The target is a DUF1735 domain-containing protein from Pedobacter.

Target sequence: MRLLQLKKNLFTKIAFMFLVAALTSSCSKDKNNVDDPRAGYPKTVTIEYKVTALSAGLTKLDIRYTNETGADTDLTDQALPFTKTVRKSVAYAESAVVSINSMLPGSAKLEIYVDGKPVASSSPSSQQYLSGIAQYAFH

Starting binder: DDEDDDDEIFYKILKKFLKFFQKKTNSPGLEPMIKEIAQQYKDIVKKNPLTPKQMLKLIKHLFWFIAKFLKKQ

The predicted pose of the binder on its target:
Amino acid sequence: MRLLQLKKNLFTKIAFMFLVAALTSSCSKDKNNVDDPRAGYPKTVTIEYKVTALSAGLTKLDIRYTNETGADTDLTDQALPFTKTVRKSVAYAESAVVSINSMLPGSAKLEIYVDGKPVASSSPSSQQYLSGIAQYAFH
Amino acid sequence: DDEDDDDEIFYKILKKFLKFFQKKTNSPGLEPMIKEIAQQYKDIVKKNPLTPKQMLKLIKHLFWFIAKFLKKQ
């Protein structure tokens, strides 16, 4: 087994443990509304992801977004501007997420629309390695 | 925001993990990017009250960022 692969497994286990601990701490202060937010779920929605360049030299990057199955789709060297529409049934507490990664500098805007309404956005910027994420949680 | 103790705890844990990751990869140029990702995750958690399932989705994207950085090593 290569040393890099061992490092990835160790980081994954450590990251998982940290995130489990954080989730446990957050459970005692659940900010979800108690007005039965599960009412009306599952429901079918149209989710739109948009990624646009905010800097002149940023023409492509890697994109990961939540697809119609609830899993993630990975795109490599995707040209900007990018838009993707998925139609899916969403459960209560499901998330729609779009992320970008580039080993180049730049700025971009990430947007999520649900049934035509803007629900999340992010405008990451970097002088070295542009990375960013936007997320909307159904509630 | 002063009311966001849970958000601050999550952010502190994420920052410590990402600093550990940067140290293990011996990639000093990655520290500003790691801090930016940690800040973006903090902003998400602060803006959207998240359940464990919602946090797991964010974790899967964190693994994606980590994998991209490790490919470049």

Every structure and binding outcome below is computed, and none has been measured.

Within the starting binder, our first template, the F10D+F20L+P52A+L62I change decreases predicted affinity for the target. None of the replaced residues has a firm contact. The new Asp10 only grazes target Phe18 and Ser25, while the binder shifts and its Tyr41 loses target Ile133. Trading a large hydrophobic residue for a charged one may disturb the binder's own packing, though the contacts do not settle this.

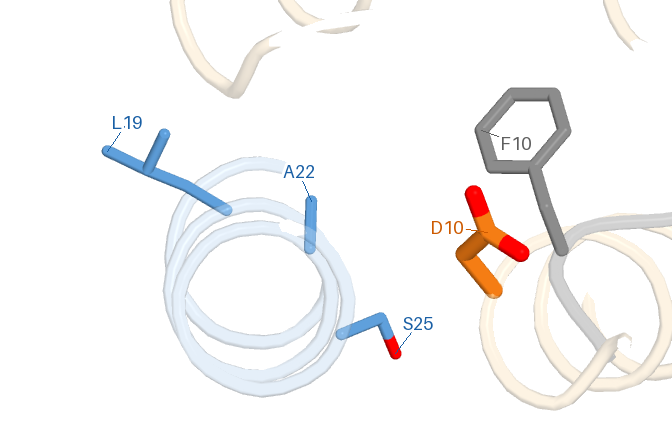
F10D beside target Leu19, Ala22 and Ser25, with the old side chain in gray, the new one in orange and target residues in blue. The close-ups each come from a single predicted structure, whose polar contacts are dashed; the text goes by what most predictions agree on, which may be fewer bonds.

For the F20V+K24Y+M33V+I44F variant, we'd expect binding to be weaker than the template's. Binder Ile44 rests against target Ile133 and Gln135, whereas Phe44 holds neither, perhaps because a rigid ring fits poorly there. The new Tyr24 and Val33 reach target Leu10 and Tyr129, respectively, but the binder shifts and loses hydrogen bonds to the target backbone at Gly70, Ala93 and Ile133.

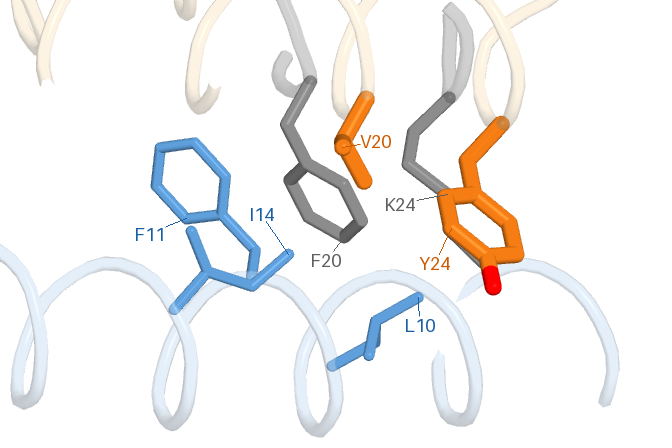
K24Y and F20V, with target Leu10, Phe11 and Ile14.

Under F17L+P32I+F69V, the predicted affinity of this binder moves upward. Binder Ile32 meets target Gln128, where proline had no lasting partner, and binder Val69 settles against target Tyr129, replacing a faint contact with Met103. Added nonpolar contact with this target loop plausibly outweighs the retreat of binder residue 17 from target Phe11 and Ile14. All three changes enter the template.

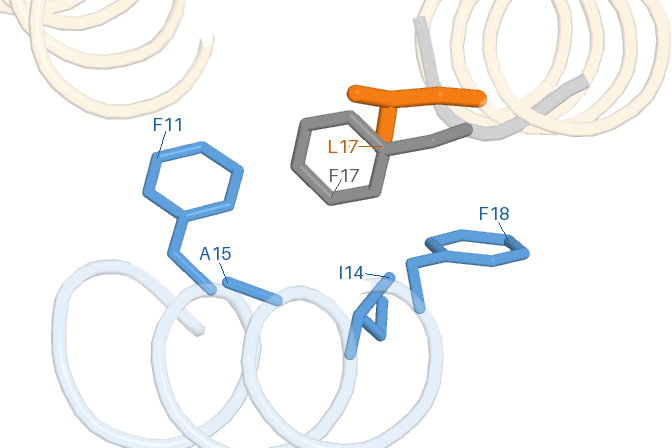
F17L, with target Phe11, Ile14, Ala15 and Phe18.

Under the I9F+K24W+I37L+I44S variant, interaction with the target is predicted to be strongly disfavoured. Binder Ser44 hydrogen-bonds to target Gln135 but gives up the isoleucine's packing against that residue and Ile133, a likely cost of so small and polar a side chain. The binder shifts, its Leu37 keeps target Ser131, and its new aromatic contacts with target Ser25 and Lys7 do not compensate.

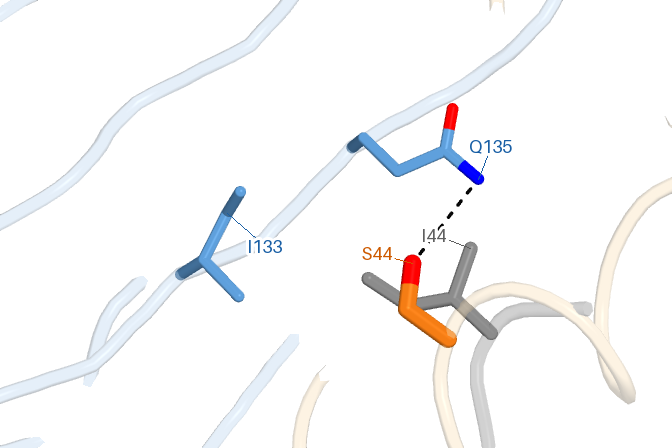
I44S, with target Ile133 and Gln135.

Within the binder, the L30I+L58Q+K60R change sharply decreases modelled affinity. Binder Leu58 lies against target Gln135, but Gln58 only skims it and nearby Val97 and Ile133, suggesting that this patch prefers a nonpolar partner. Binder Ile30 firms up contact with target Tyr129, while binder Arg60 loses the lysine's slight contact with target Arg64.

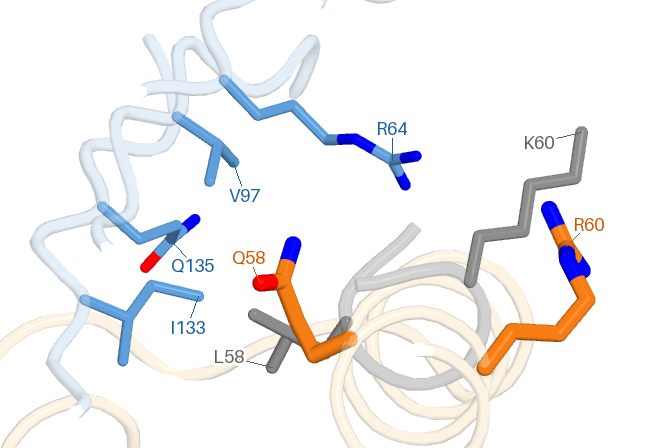
L58Q and K60R, with target Arg64, Val97, Ile133 and Gln135.

For the I32L+K57S+L58K variant, we'd expect binding to be far weaker than the template's. Binder Lys57 forms a salt bridge with target Asp72 and a hydrogen bond to the backbone of target Gly70; serine, short and uncharged, keeps neither. The binder docks differently, its Leu32 loosening from target Gln128 and its Lys58 bonding to target Ser99, Asn101 and Ser131. New hydrogen bonds in a different arrangement need not repay what is lost.

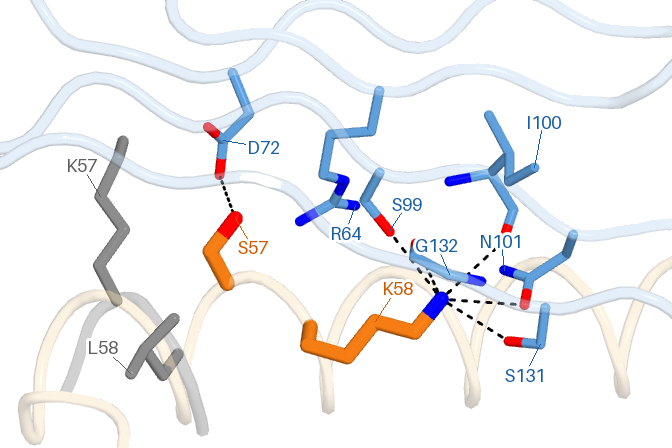
K57S and L58K, with target residues including Arg64, Asp72, Ser99, Asn101 and Ser131.

Under T25M+E36R+Q40H+I44S, computed affinity moves steeply downward. In the template, binder Glu36 hydrogen-bonds to target Ser126, and binder Gln40 to the backbone of target Ser131 and Ile133. Reversing a charge, replacing that amide and shrinking binder Ile44 could undo much of the second helix's hold. The variant cannot be placed reliably on the target, so its contacts are unknown.

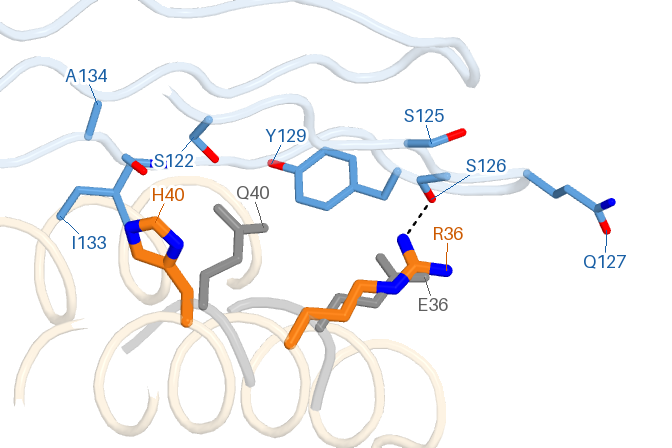
E36R and Q40H, with target residues including Ser125, Ser126, Tyr129 and Ile133.

Under the I13M+F63L+W64Q+K72L variant, interaction is expected to be heavily disfavoured. Again no trustworthy complex emerges. The main suspect is the loss of binder Trp64, whose broad ring spans target Asp62 to Arg64 and Ser99 to Asn101, a surface that glutamine could hardly cover. With three accompanying changes, this remains an inference.

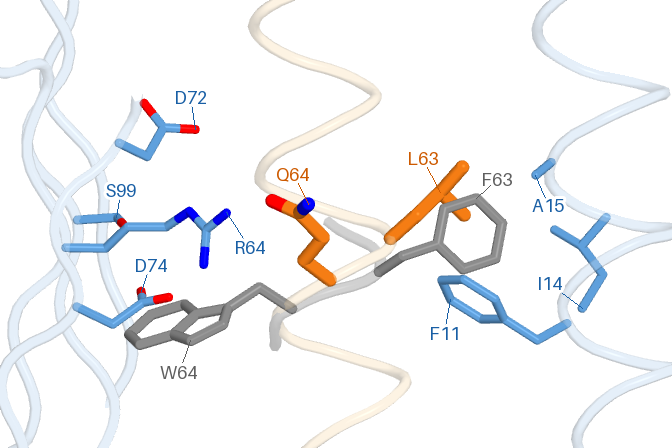
W64Q and F63L, with target residues including Arg64, Asp72, Asp74 and Ser99.

Within the binder, the I44H+P52Y+K72F change decreases predicted affinity. Binder His44 retains target Gln135 but loses Ile133, again pointing to the value of an aliphatic side chain here. Binder Tyr52 finds no lasting partner, and binder Phe72 adds target Tyr129 to the existing Met103 contact without rescuing the variant.

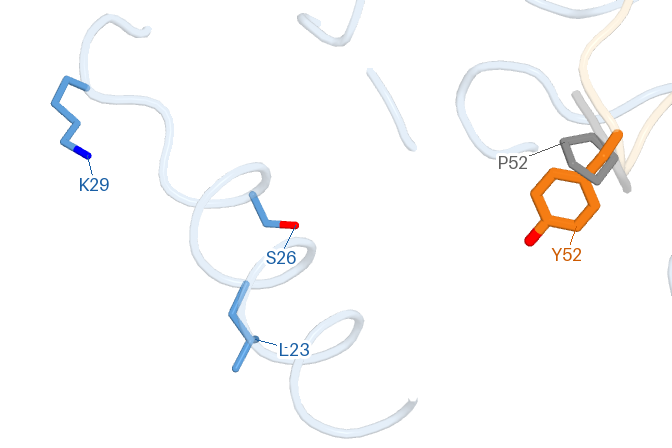
P52Y, with target Leu23, Ser26 and Lys29.

For the F20L+L50Y+H61F variant, we'd expect binding to be much weaker than the template's. Binder His61 sits among target Arg64, Val97 and Ile133 and hydrogen-bonds to target Asp72 and Ser99. Phenylalanine keeps a ring but lacks the nitrogens for those bonds. That is a plausible cause, since the other replaced residues hardly engage the target, but the variant's placement is too uncertain to confirm it.

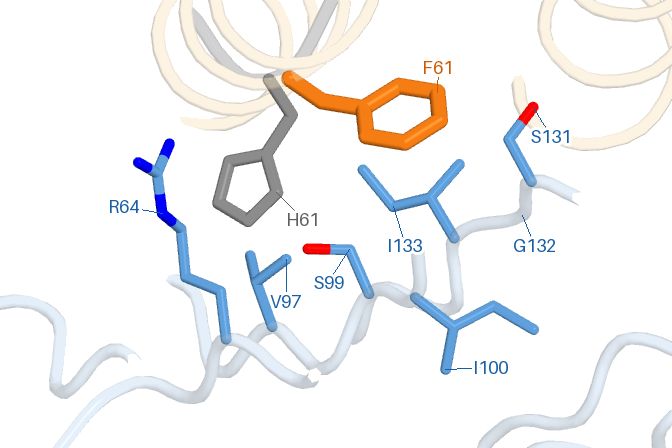
H61F, with target residues including Arg64, Val97, Ser99 and Ile133.

Under F10Y+K60Q, the modelled affinity of this binder moves upward. The contacts explain little: binder residue 10 stays off the interface, binder Gln60 only brushes target Arg64 and Asp72, and binder Lys72 gains a hydrogen bond to target Asn101. Removing a positive charge near target Arg64 may ease repulsion. Both changes join the template.

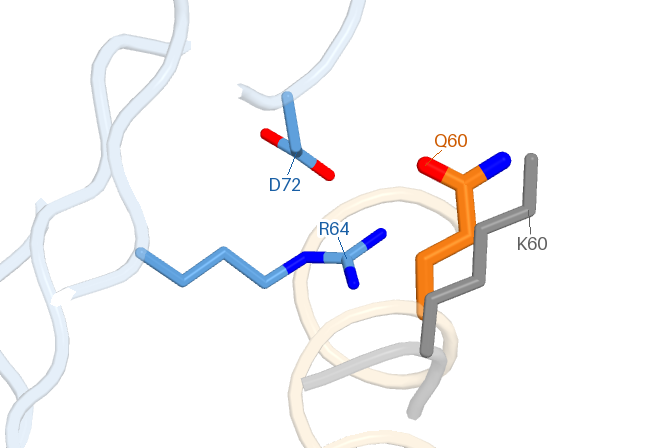
K60Q, with target Arg64 and Asp72.

Under the E36D+L50T variant, interaction with the target is predicted to be disfavoured. Binder Asp36 keeps the charge of glutamate but loses its hydrogen bond to target Ser126, probably because it is one carbon shorter. Binder Thr50 drops a faint contact with target Gln135, and in the shifted complex binder Gln54 trades packing against target Ala93 and Ala137 for contact with Gln135.

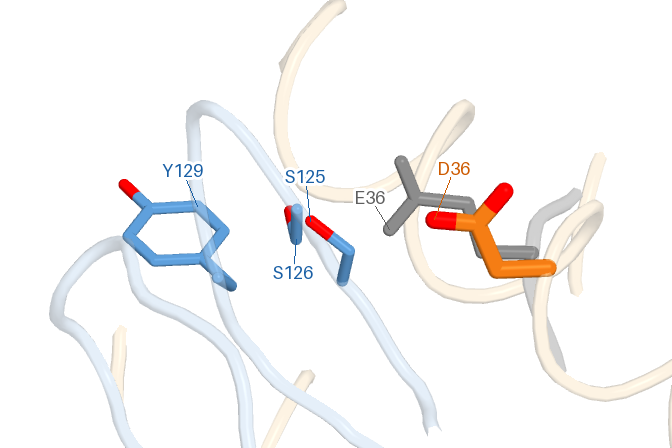
E36D, with target Ser125, Ser126 and Tyr129.

Within the binder, the D6N+G29K+F63I+K72A change increases predicted affinity. Binder Lys29 lays a long side chain against target Gln128 and Tyr129, which glycine scarcely reached, and binder Met33 gains target Met103. These additions may outweigh the cost of binder Ala72, which keeps target Met103 but loses Asn101 and Tyr129. Binder positions 6 and 63 remain off the interface. All four changes pass into the template.

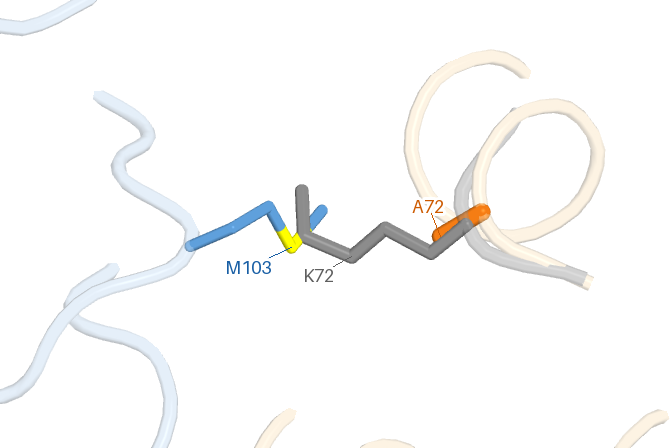
K72A beside target Met103, with the old binder laid onto the new pose.

For the S27N+K47A+F65Q variant, we'd expect binding to be weaker than the template's. Binder Phe65 covers target Ser99, Ser131 and Ile133. Glutamine instead forms hydrogen bonds, including to the backbone of target Ile100 and Gly132, which apparently do not replace the ring's packing. The other changed positions scarcely meet the target, but the binder shifts, its Leu30 leaving target Tyr129 and its Met33 leaving target Met103.

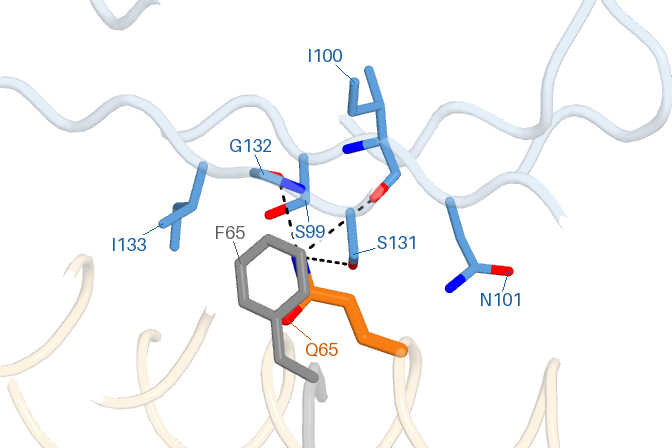
F65Q, with target Ser99 to Asn101 and Ser131 to Ile133.

Under E3F+Y10F+I44L+F65Q, computed affinity moves downward. Binder Leu44 preserves the contacts with target Ile133 and Gln135, and neither new phenylalanine engages the target. Binder Gln65 again exchanges packing for bonds to the target backbone, and the shifted binder loses contacts with target Gln128 and Tyr129. Seeing this with different accompanying changes strengthens the case against F65Q without isolating it.

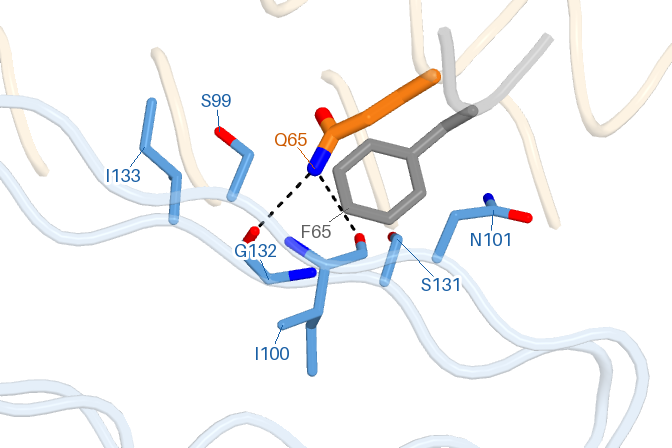
F65Q in this variant, with target Ser99 to Asn101 and Ser131 to Ile133.

Under the Y10I+F65N+K68T variant, interaction is expected to be strongly disfavoured. Binder Asn65 and Thr68 both hydrogen-bond to target Asn101, while binder Ile10 has no lasting partner. The binder shifts, having lost both its Phe65 ring and the salt bridge from its Lys68 to target Asp62. The missing charge pair may explain why this drop exceeds those of the F65Q variants.

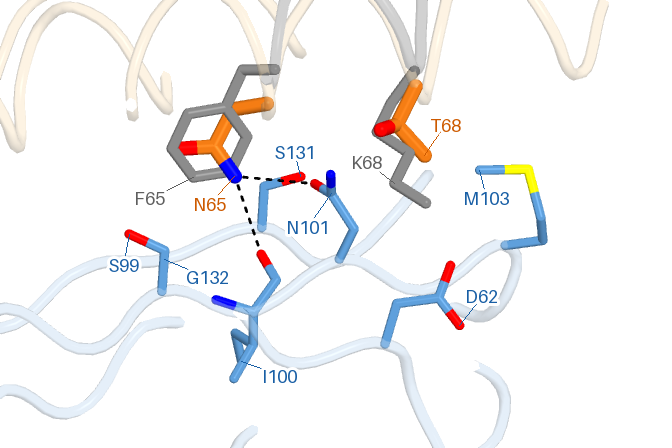
F65N and K68T, with target residues including Asp62, Ser99, Ile100 and Asn101.

The best design overall carries D6N+F10Y+F17L+G29K+P32I+K60Q+F63I+F69V+K72A. It is predicted to bind far better than the starting binder, and its interface is modelled with confidence.

Final binder: DDEDDNDEIYYKILKKLLKFFQKKTNSPKLEIMIKEIAQQYKDIVKKNPLTPKQMLKLIQHLIWFIAKVLKAQ

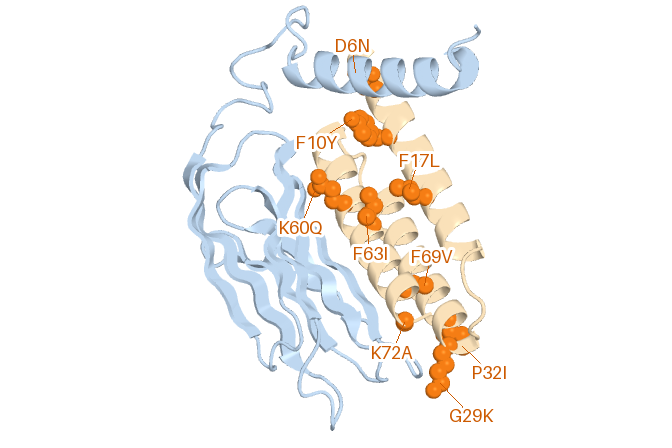
The whole final complex, with the target in pale blue, the binder in pale orange and side chains that differ from the start as orange spheres.

The predictions favour a binder whose third helix lies across the target's strands, though changes made in groups leave each position's role an inference. Binder Trp64 and Phe65 supply broad aromatic surfaces, and binder His61 offers a ring that can hydrogen-bond to target Asp72 and Ser99. Binder Leu58 provides nonpolar contact with target Gln135, while the positive charges of binder Lys57 and Lys68 pair with target Asp72 and Asp62, respectively.

On the binder's second helix, the predictions favour the reach of Glu36 toward target Ser126, an amide at position 40 for the target backbone, and an aliphatic residue at 44 against target Ile133 and Gln135. Predicted gains come with keeping this core and adjusting its edges: side chains at binder positions 29 and 32 that reach the target loop at Gln128 and Tyr129, and possibly a neutral residue at binder position 60. The changes to avoid in the binder are polar replacements at 44, 58, 64 and 65, phenylalanine at 44 or 61, a shorter or oppositely charged residue at 36, and loss of either salt-bridging lysine, even where the replacement offers new hydrogen bonds.